Student: The target is a Knr4/Smi1-like domain-containing protein from Streptomycetaceae: MNNFDQLIGRTATKAAQGTRTPSPIPIEQLQQAERLLGFPLHPLLAALYRHVADGGFGPQPLLPLIGEDPEDQESSAVGSYLGRTAPEAAGSWWSWPHRVLPIMDRGCNIVTCVDCQDTQGTVLLFDPHRTRDSLSRGWLVEADNLAEWLENWLAGRDRHRDHTADKASAMPPWADASSRLHSD

The starting minibinder is: MREKKKKLIKELLAEISPEKANDEIAERVYTQGGVAFMSKKSFKEFLSKYASGEYGDDHLAIFFRSVGVTAEQIAKNRDKVKEKIKKFLAEQ

Backbone model:
Amino acid sequence: MNNFDQLIGRTATKAAQGTRTPSPIPIEQLQQAERLLGFPLHPLLAALYRHVADGGFGPQPLLPLIGEDPEDQESSAVGSYLGRTAPEAAGSWWSWPHRVLPIMDRGCNIVTCVDCQDTQGTVLLFDPHRTRDSLSRGWLVEADNLAEWLENWLAGRDRHRDHTADKASAMPPWADASSRLHSD
Amino acid sequence: MREKKKKLIKELLAEISPEKANDEIAERVYTQGGVAFMSKKSFKEFLSKYASGEYGDDHLAIFFRSVGVTAEQIAKNRDKVKEKIKKFLAEQ
């Protein structure tokens, strides 16, 4: 049994210290998001949206799950994923790994994602500036799992983060990137 | 915002590689260059950082990868490219 409840509670407490943190989402909105995506969110990620807030917390705030601005759908986790996996985005060099959900906009086209395919909830970073030789080189591991990623934020270990490009250079490559990009 | 982004892409192409400044290529940049994936806020922040020099021509060149525009071509036209971007930002 994971210790999600304790972690969720501590995360909610820190998130509540923000004056502009959105309300958590109702179950119906989570179900809608999962229908739009075609897969369930990682359980901890779902619990964050359901019990902490619809984004707006974290080291750079998490995206809301479903965007309300029809002219800026990419500002949400679902909208960002659907855009990146849309058939019109596909080309000889572009693909997006199945069930890897963008959750945070790092700037400079860099995004933080959660791998919703397995139970670890690996936190990935996609840096398009590393893709000159191959798409897979843009995929890095930001944290081994979502719980660890949250613990770093709760402990204040992300408060003095270097520029995102500097942090990316220290992150290990995602070993599964090549297979995950070609599994479609 | 889609149409505003594509209009800017076309204007930048006109400065960088005029033979590519058409709707078909602008659409390709928008969809396959990653511009479609950026929120309104992220797009404006990126453009601001490019205009200030915090981001280099290689950062901007990522958007144009699918149509064969290079950082070197952007660099040759950098002042005009930055001028167009600053004008776009001022209109937002």
């Amino acid at each position: 049994m994971n210790n999600f409840d304790q972690l969720i509670g501590r995360t909610a407490t820190k998130a509540a210290q923000g004056t502009r943190t959105p309300s958590p989402i109702p179950i119906e909105q989570l179900q809608q998001a999962e229908r739009l995506l075609g897969f369930p969110l990682h359980p901890l990620l779902a619990a964050l949206y359901r019990h902490v807030a619809d984004g707006g917390f974290g080291p750079q705030p998490l995206l809301p799950l479903i965007g309300e601005d029809p002219e800026d759908q990419e500002s949400s986790a679902v909208g960002s994923y659907l855009g990146r996996t849309a058939p019109e985005a596909a080309g000889s060099w572009w693909s997006w790994p199945h069930r890897v959900l963008p959750i945070m906009d790092r700037g400079c086209n860099i995004v933080t994602c959660v791998d919703c395919q397995d139970t670890q909830g690996t936190v990935l970073l996609f840096d398009p500036h590393r893709t000159r030789d191959s798409l897979s080189r843009g995929w890095l591991v930001e944290a081994d799992n979502l719980a660890e990623w949250l613990e770093n934020w709760l402990a204040g270990r992300d408060r003095h983060r270097d520029h995102t490009a500097d942090k990316a250079s220290a992150m290990p490559p995602w070993a599964d990137a090549s297979s995950r990009l070609h599994s479609d | 915002m889609r149409e505003k982004k594509k209009k800017l892409i076309k204007e930048l192409l006109a400065e960088i590689s005029p033979e590519k400044a058409n709707d078909e290529i602008a659409e390709r940049v928008y969809t396959q260059g990653g511009v479609a994936f950026m929120s309104k806020k992220s797009f404006k922040e990126f453009l601001s950082k490019y205009a200030s020099g915090e981001y280099g021509d290689d950062h901007l060149a990522i958007f144009f990868r699918s149509v064969g525009v290079t950082a070197e071509q952007i660099a040759k036209n950098r002042d005009k490219v930055k001028e167009k971007i600053k004008k776009f930002l001022a209109e937002q």

All structures and outcomes here are computed predictions, not laboratory measurements.

The first candidate has isoleucine in place of Thr31, a helix 2 residue that grazes target Glu88 and Ala89. What happens?

Tutor: Predicted affinity falls, and the binder has no reliable placement on the target. Threonine's faint contacts don't explain why. The starting design remains the parent.

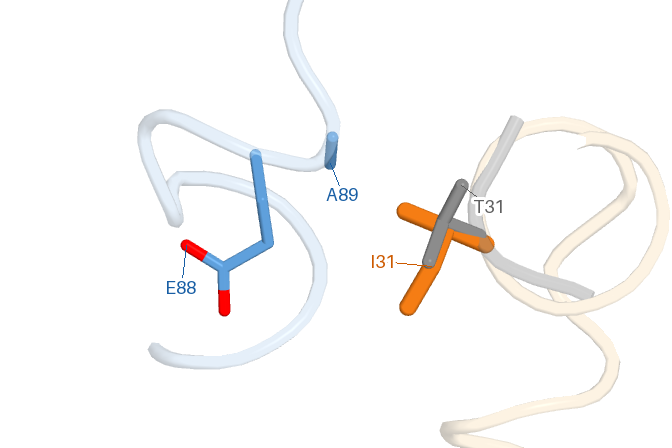
Isoleucine in place of Thr31 near target Glu88 and Ala89, with the old side chain gray, the new one orange and target residues blue. In every panel, a dashed line is a polar contact in that particular model; some don't hold up in repeat predictions, and the text doesn't count them.

Student: Next door, Gln32 brushes target Glu88, Ala89, Ala90 and Trp93. What about valine there?

Tutor: Predicted binding is weaker, and the docking becomes uncertain. Valine is nonpolar and less suited to a helix than glutamine, either of which might matter.

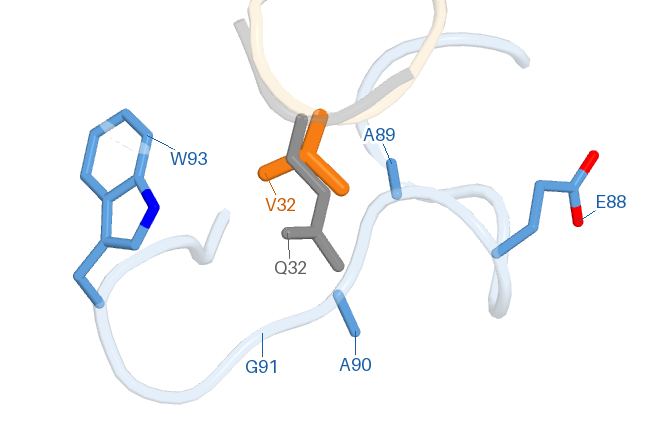
Valine in place of Gln32, with target Glu88, Ala89, Ala90 and Trp93.

Student: Now take tyrosine in place of Phe37 and methionine in place of Arg65. The loop phenylalanine rests on target Gly83, Arg84, Ala89 and Trp94. The arginine, in helix 4, lies against target Trp93 and hydrogen-bonds to the backbone of Thr131 and Arg132.

Tutor: The pair is predicted to be very harmful, leaving no trustworthy arrangement. Methionine cannot donate arginine's hydrogen bonds, but the tyrosine could also be responsible.

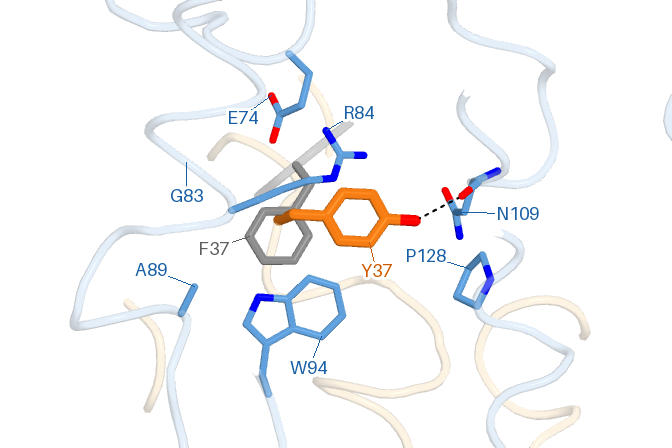
Tyrosine in place of Phe37, with target Gly83, Arg84, Ala89 and Trp94.

Student: Loop residue Tyr55 leans on target Cys108. How does methionine do in its place?

Tutor: Predicted affinity rises, and this candidate becomes the parent. Methionine lies against the same cysteine, a reasonable partner for a nonpolar side chain, but that unchanged contact doesn't account for the gain.

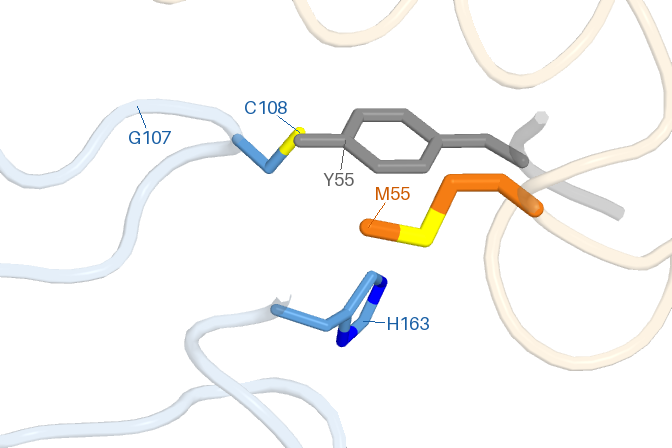
Methionine in place of Tyr55, with target Gly107 and Cys108.

Student: What about serine in place of Glu45 with tyrosine in place of Phe63? The glutamate, in helix 3, skims target Gly107 and Cys108, while the phenylalanine, in helix 4, just reaches target Asn109.

Tutor: Together they are predicted to strengthen binding greatly, and both carry forward. Ser45 hydrogen-bonds to the backbone of target Cys108, and Tyr63 both presses on and hydrogen-bonds to target His129. Binder Ser39 also gains contact with target Glu74, and binder Lys41 with target Asp105, including a backbone hydrogen bond. The new hydroxyls plausibly turn loose contacts into specific ones, though neither mutation can be credited alone.

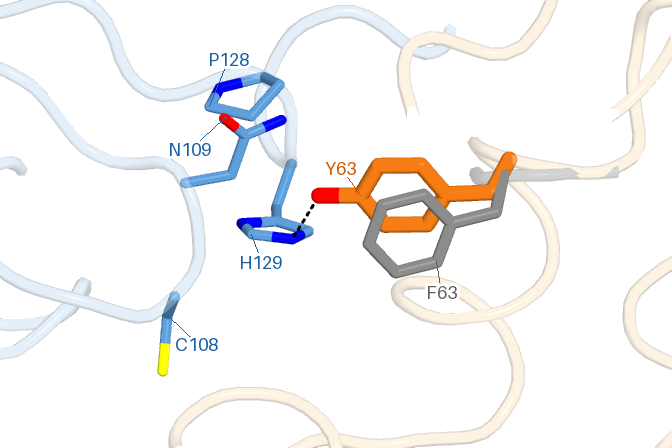
Tyrosine in place of Phe63, with target Cys108, Asn109 and His129.

Student: Suppose helix 4 gets tyrosine in place of His59, phenylalanine in place of Tyr63 and alanine in place of Arg65. His59 and Tyr63 both meet target His129, and Arg65 lies on target Trp93 while hydrogen-bonding to Thr131.

Tutor: Predicted affinity falls sharply, and no clear binding mode emerges. Removing the hydroxyl and the arginine's charged tip eliminates hydrogen-bonding groups, while a larger ring at 59 might crowd the site. Their effects can't be separated.

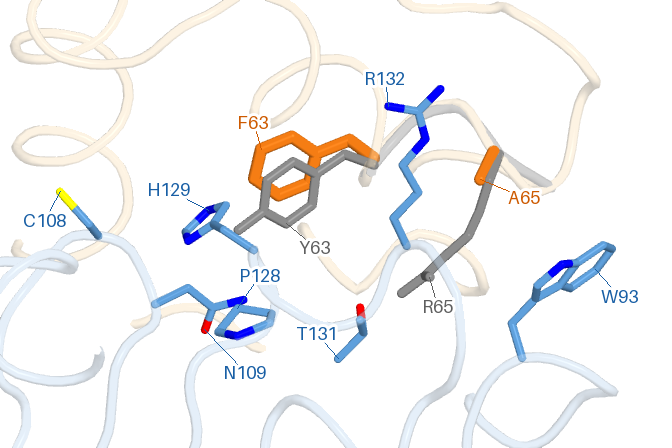
Alanine in place of Arg65 and phenylalanine in place of Tyr63, with target Trp93, His129 and Thr131.

Student: And threonine alone in place of His59, which sits against target His129?

Tutor: That is predicted to weaken binding. Threonine still touches the target histidine, but a short, branched side chain probably covers it less well than a flat ring.

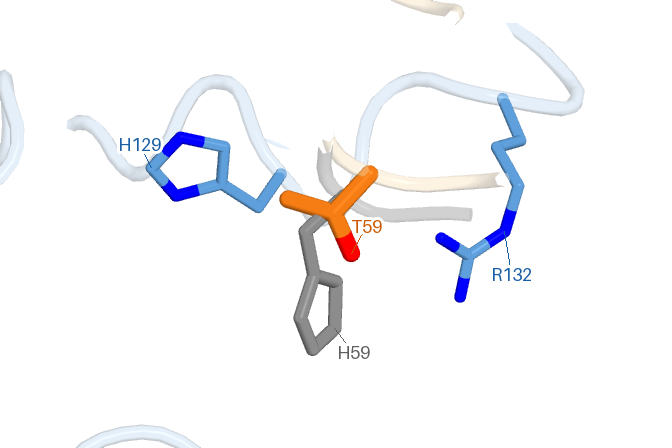
Threonine in place of His59, with target His129 and Arg132.

Student: What does asparagine in place of Arg65 do, given the arginine's contacts with target Trp93 and Thr131?

Tutor: Predicted binding is much weaker, with the binder's position left in doubt. Asparagine can form hydrogen bonds, but it is probably too short to lie along the tryptophan and reach the threonine.

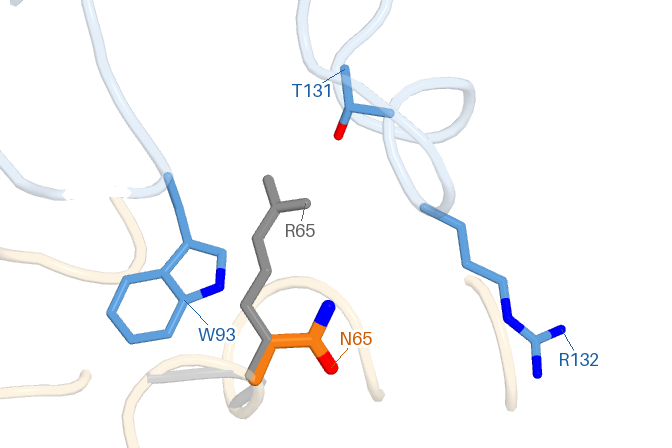
Asparagine in place of Arg65, with target Trp93, Thr131 and Arg132.

Student: What if tyrosine returns in place of Met55, the loop residue against target Cys108?

Tutor: The reversal is predicted to be harmless, with no real gain either, so the parent keeps methionine. Tyrosine touches both Cys108 and His129 on the target. Methionine's earlier advantage seems to depend on the surrounding sequence.

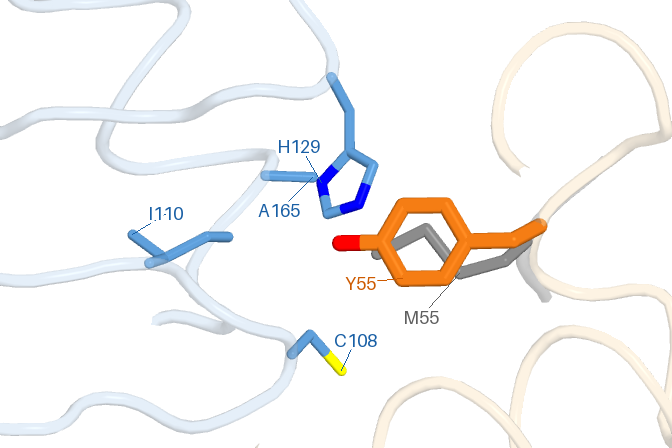
Tyrosine in place of Met55, with target Cys108 and His129.

Student: Consider isoleucine in place of Thr31, asparagine in place of Phe37 and glutamate in place of Lys49. Thr31 grazes target Glu88 and Ala89, Phe37 covers target Gly83, Arg84 and Trp94, and Lys49, in helix 3, touches target Cys108.

Tutor: The combination is predicted to be helpful and becomes the parent. Ile31 settles against target Glu88, Asn37 contacts target Arg84 with a backbone hydrogen bond, and Glu49 keeps the cysteine contact. A smaller residue at 37 may let the loop approach differently, but no single mutation can claim the gain. Isoleucine alone lowered predicted affinity in the starting design, so either context matters or its companions outweigh it.

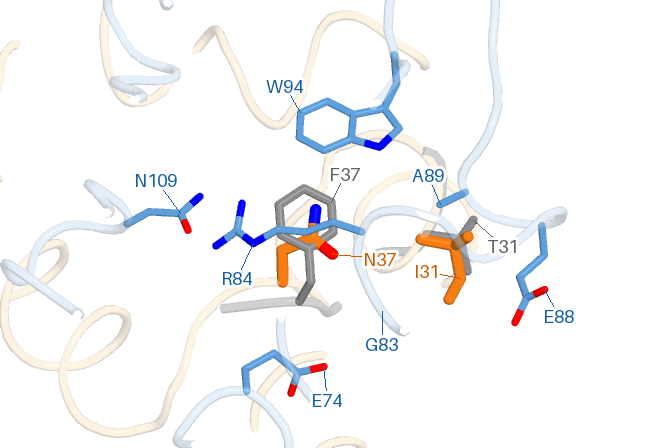
Asparagine in place of Phe37 and isoleucine in place of Thr31, with target Arg84, Glu88 and Trp94.

Student: How about histidine in place of Gln32 and alanine in place of Ser39? The glutamine brushes target Glu88 and Trp93. The loop serine touches target Glu74 and Ser75 and hydrogen-bonds to Asp105.

Tutor: Predicted affinity drops steeply, and the complex has no dependable geometry. Alanine lacks a hydroxyl to offer the target aspartate, a plausible cost, though the histidine may contribute too.

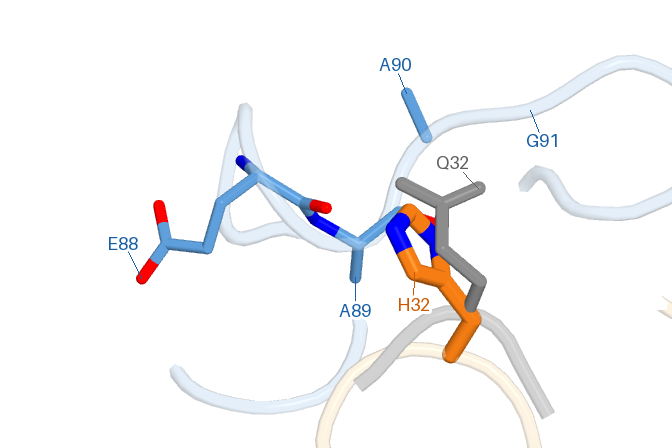
Histidine in place of Gln32, with target Glu88, Ala89 and Ala90.

Student: Take glutamine in place of Asn37, which meets target Arg84, with alanine in place of Arg65, the partner of target Trp93 and Thr131.

Tutor: These are predicted to weaken binding severely. Gln37 touches target Gly83 and Arg84 and hydrogen-bonds to the glycine's backbone, while Ala65 scarcely reaches the tryptophan and loses the bonds to the threonine. I suspect the missing arginine, though glutamine's part is unresolved.

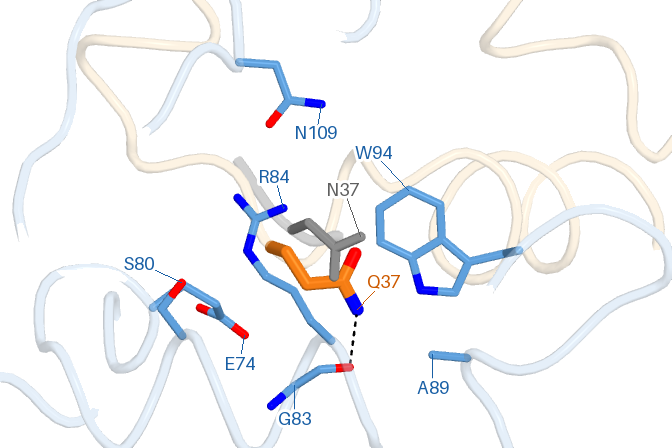
Glutamine in place of Asn37, with target Gly83 and Arg84.

Student: Loop residue Met38 nestles against target Asn109. What happens with asparagine in its place?

Tutor: Predicted binding is far weaker, and the binder finds no convincing position. Although its partner is polar, methionine probably supplies a long, nonpolar packing surface that asparagine cannot match.

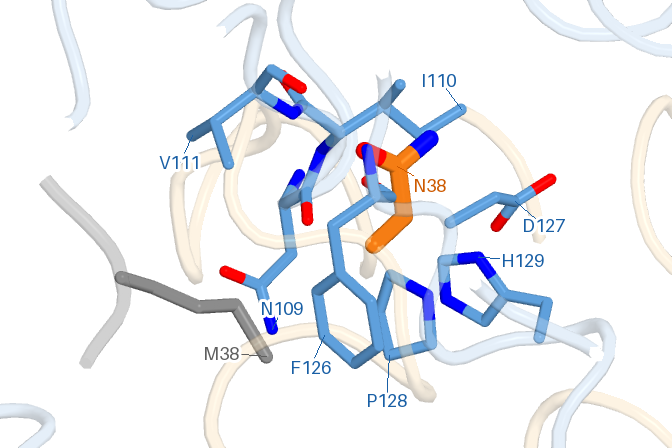
Asparagine in place of Met38, with target Asn109, Pro128 and His129.

Student: In this parent, Arg65 still contacts target Trp93 and Thr131. How does asparagine fare there now?

Tutor: Again it is predicted to be very harmful. Asn65 makes a backbone hydrogen bond with target Arg132, but the tryptophan and threonine contacts disappear. The same result in two parents suggests that arginine's reach and charged tip matter.

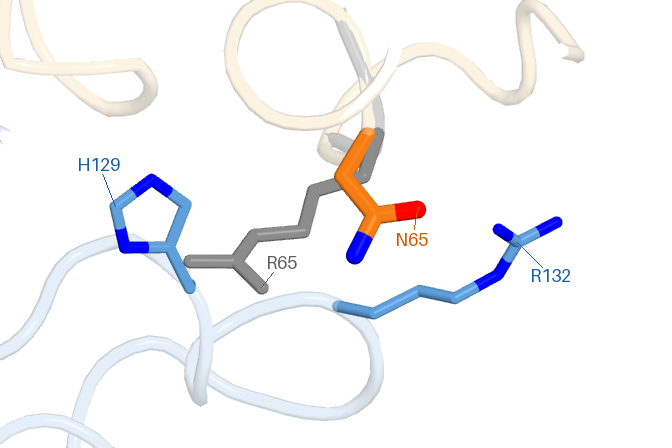
Asparagine in place of Arg65, with target His129 and Arg132.

Student: Lys41, in helix 3, hydrogen-bonds to the backbone of target Asp105. What about asparagine instead?

Tutor: Predicted affinity is essentially unchanged, and the parent stays. Asn41 also hydrogen-bonds to that aspartate, although binder Ser42 stops packing against target Cys108. A polar group seems sufficient here, without a positive charge.

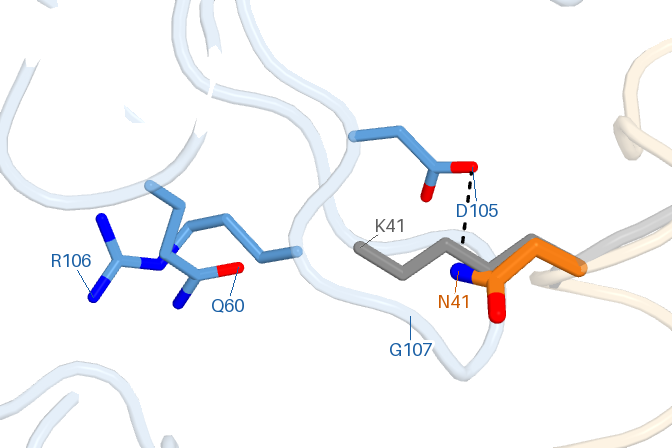
Asparagine in place of Lys41, with target Asp105, Arg106 and Gly107.

Student: And leucine in place of Gln32, which only skims target Glu88 and Trp93?

Tutor: Predicted affinity falls a long way, and the docking is unresolved. Leucine suits helices, so helix preference alone can't explain both this and valine. Glutamine's polar amide may be needed, though its light contacts don't show why.

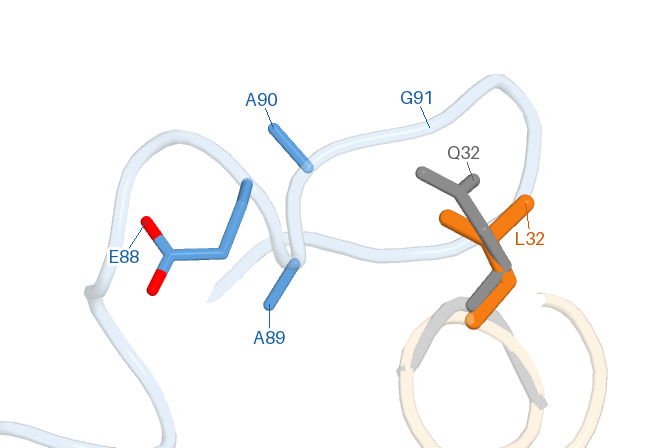
Leucine in place of Gln32, with target Glu88, Ala89 and Ala90.

Student: What about alanine in place of Ile62 with threonine in place of Ser66? The isoleucine, in helix 4, lies against target Arg132, and the loop serine grazes target Trp93.

Tutor: Binding is predicted to be much weaker. Ala62 only brushes target His129, and Thr66 target Pro128 and Thr131. Binder Ser42 also loses its packing and hydrogen bond with target Cys108. Lost bulk at 62 may shift the whole binder, but the threonine could share the blame.

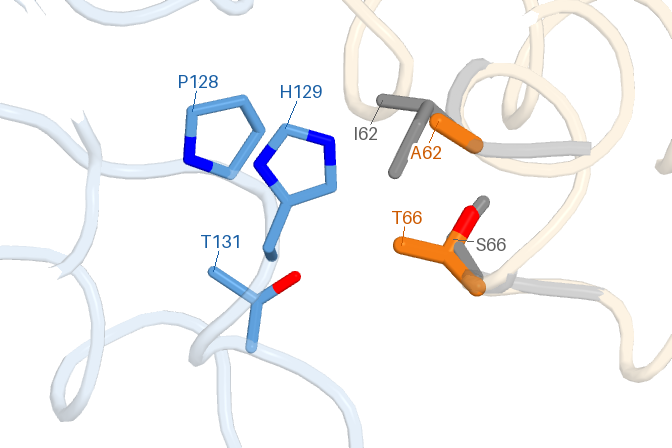
Alanine in place of Ile62 and threonine in place of Ser66, with target Pro128, His129 and Thr131.

Student: Suppose the loop takes histidine in place of Ala36, which just reaches target Glu74, and tyrosine in place of Met38, which rests on target Asn109.

Tutor: That is predicted to do substantial harm, and no credible placement results. Both rings may crowd the loop. With the asparagine result, this hints that position 38 needs methionine's flexible fit, though the histidine clouds the comparison.

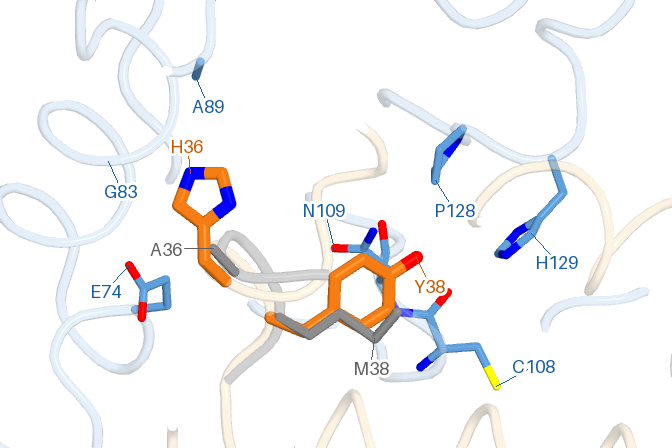
Tyrosine in place of Met38 and histidine in place of Ala36, with target Glu74, Asn109 and His129.

Student: Which design comes out best overall?

Tutor: The current parent, carrying Ile31, Asn37, Ser45, Glu49, Met55 and Tyr63. Its predicted binding is far stronger than the starting design's, and its interface is modelled with confidence: MREKKKKLIKELLAEISPEKANDEIAERVYIQGGVANMSKKSFKSFLSEYASGEMGDDHLAIYFRSVGVTAEQIAKNRDKVKEKIKKFLAEQ

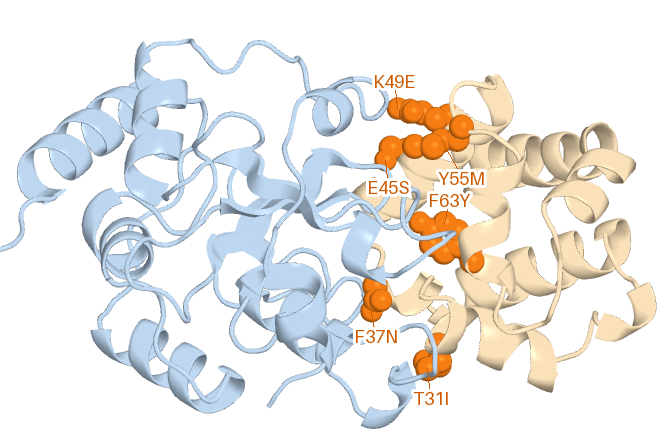
The final complex, with the target pale blue, the binder pale orange and side chains that differ from the start as orange spheres.

Student: What does this target want from a binder?

Tutor: The predictions favor small hydrogen-bonding side chains along the target stretch from Asp105 to Asn109, supplied by binder Ser39, Ser42 and Ser45. Nearby, they favor flexible, nonpolar Met38 against target Asn109. Binder Lys40 adds a salt bridge to target Asp69, though it is never varied.

Around target His129 they favor rings: binder Phe46, His59 and Tyr63, the last also offering a hydroxyl. Binder Ile62 provides bulk against target Arg132, and the long, charged Arg65 spans target Trp93 and Thr131. Binder Ile31 and Asn37 meet target Glu88 and Arg84, but their support comes only as a group with Glu49.

There is latitude for lysine or asparagine at binder position 41, and for methionine or tyrosine at 55. The predictions argue against shortening Arg65, trading His59 for threonine, putting a short polar residue at 38, or making Gln32 nonpolar, however slight its contacts look.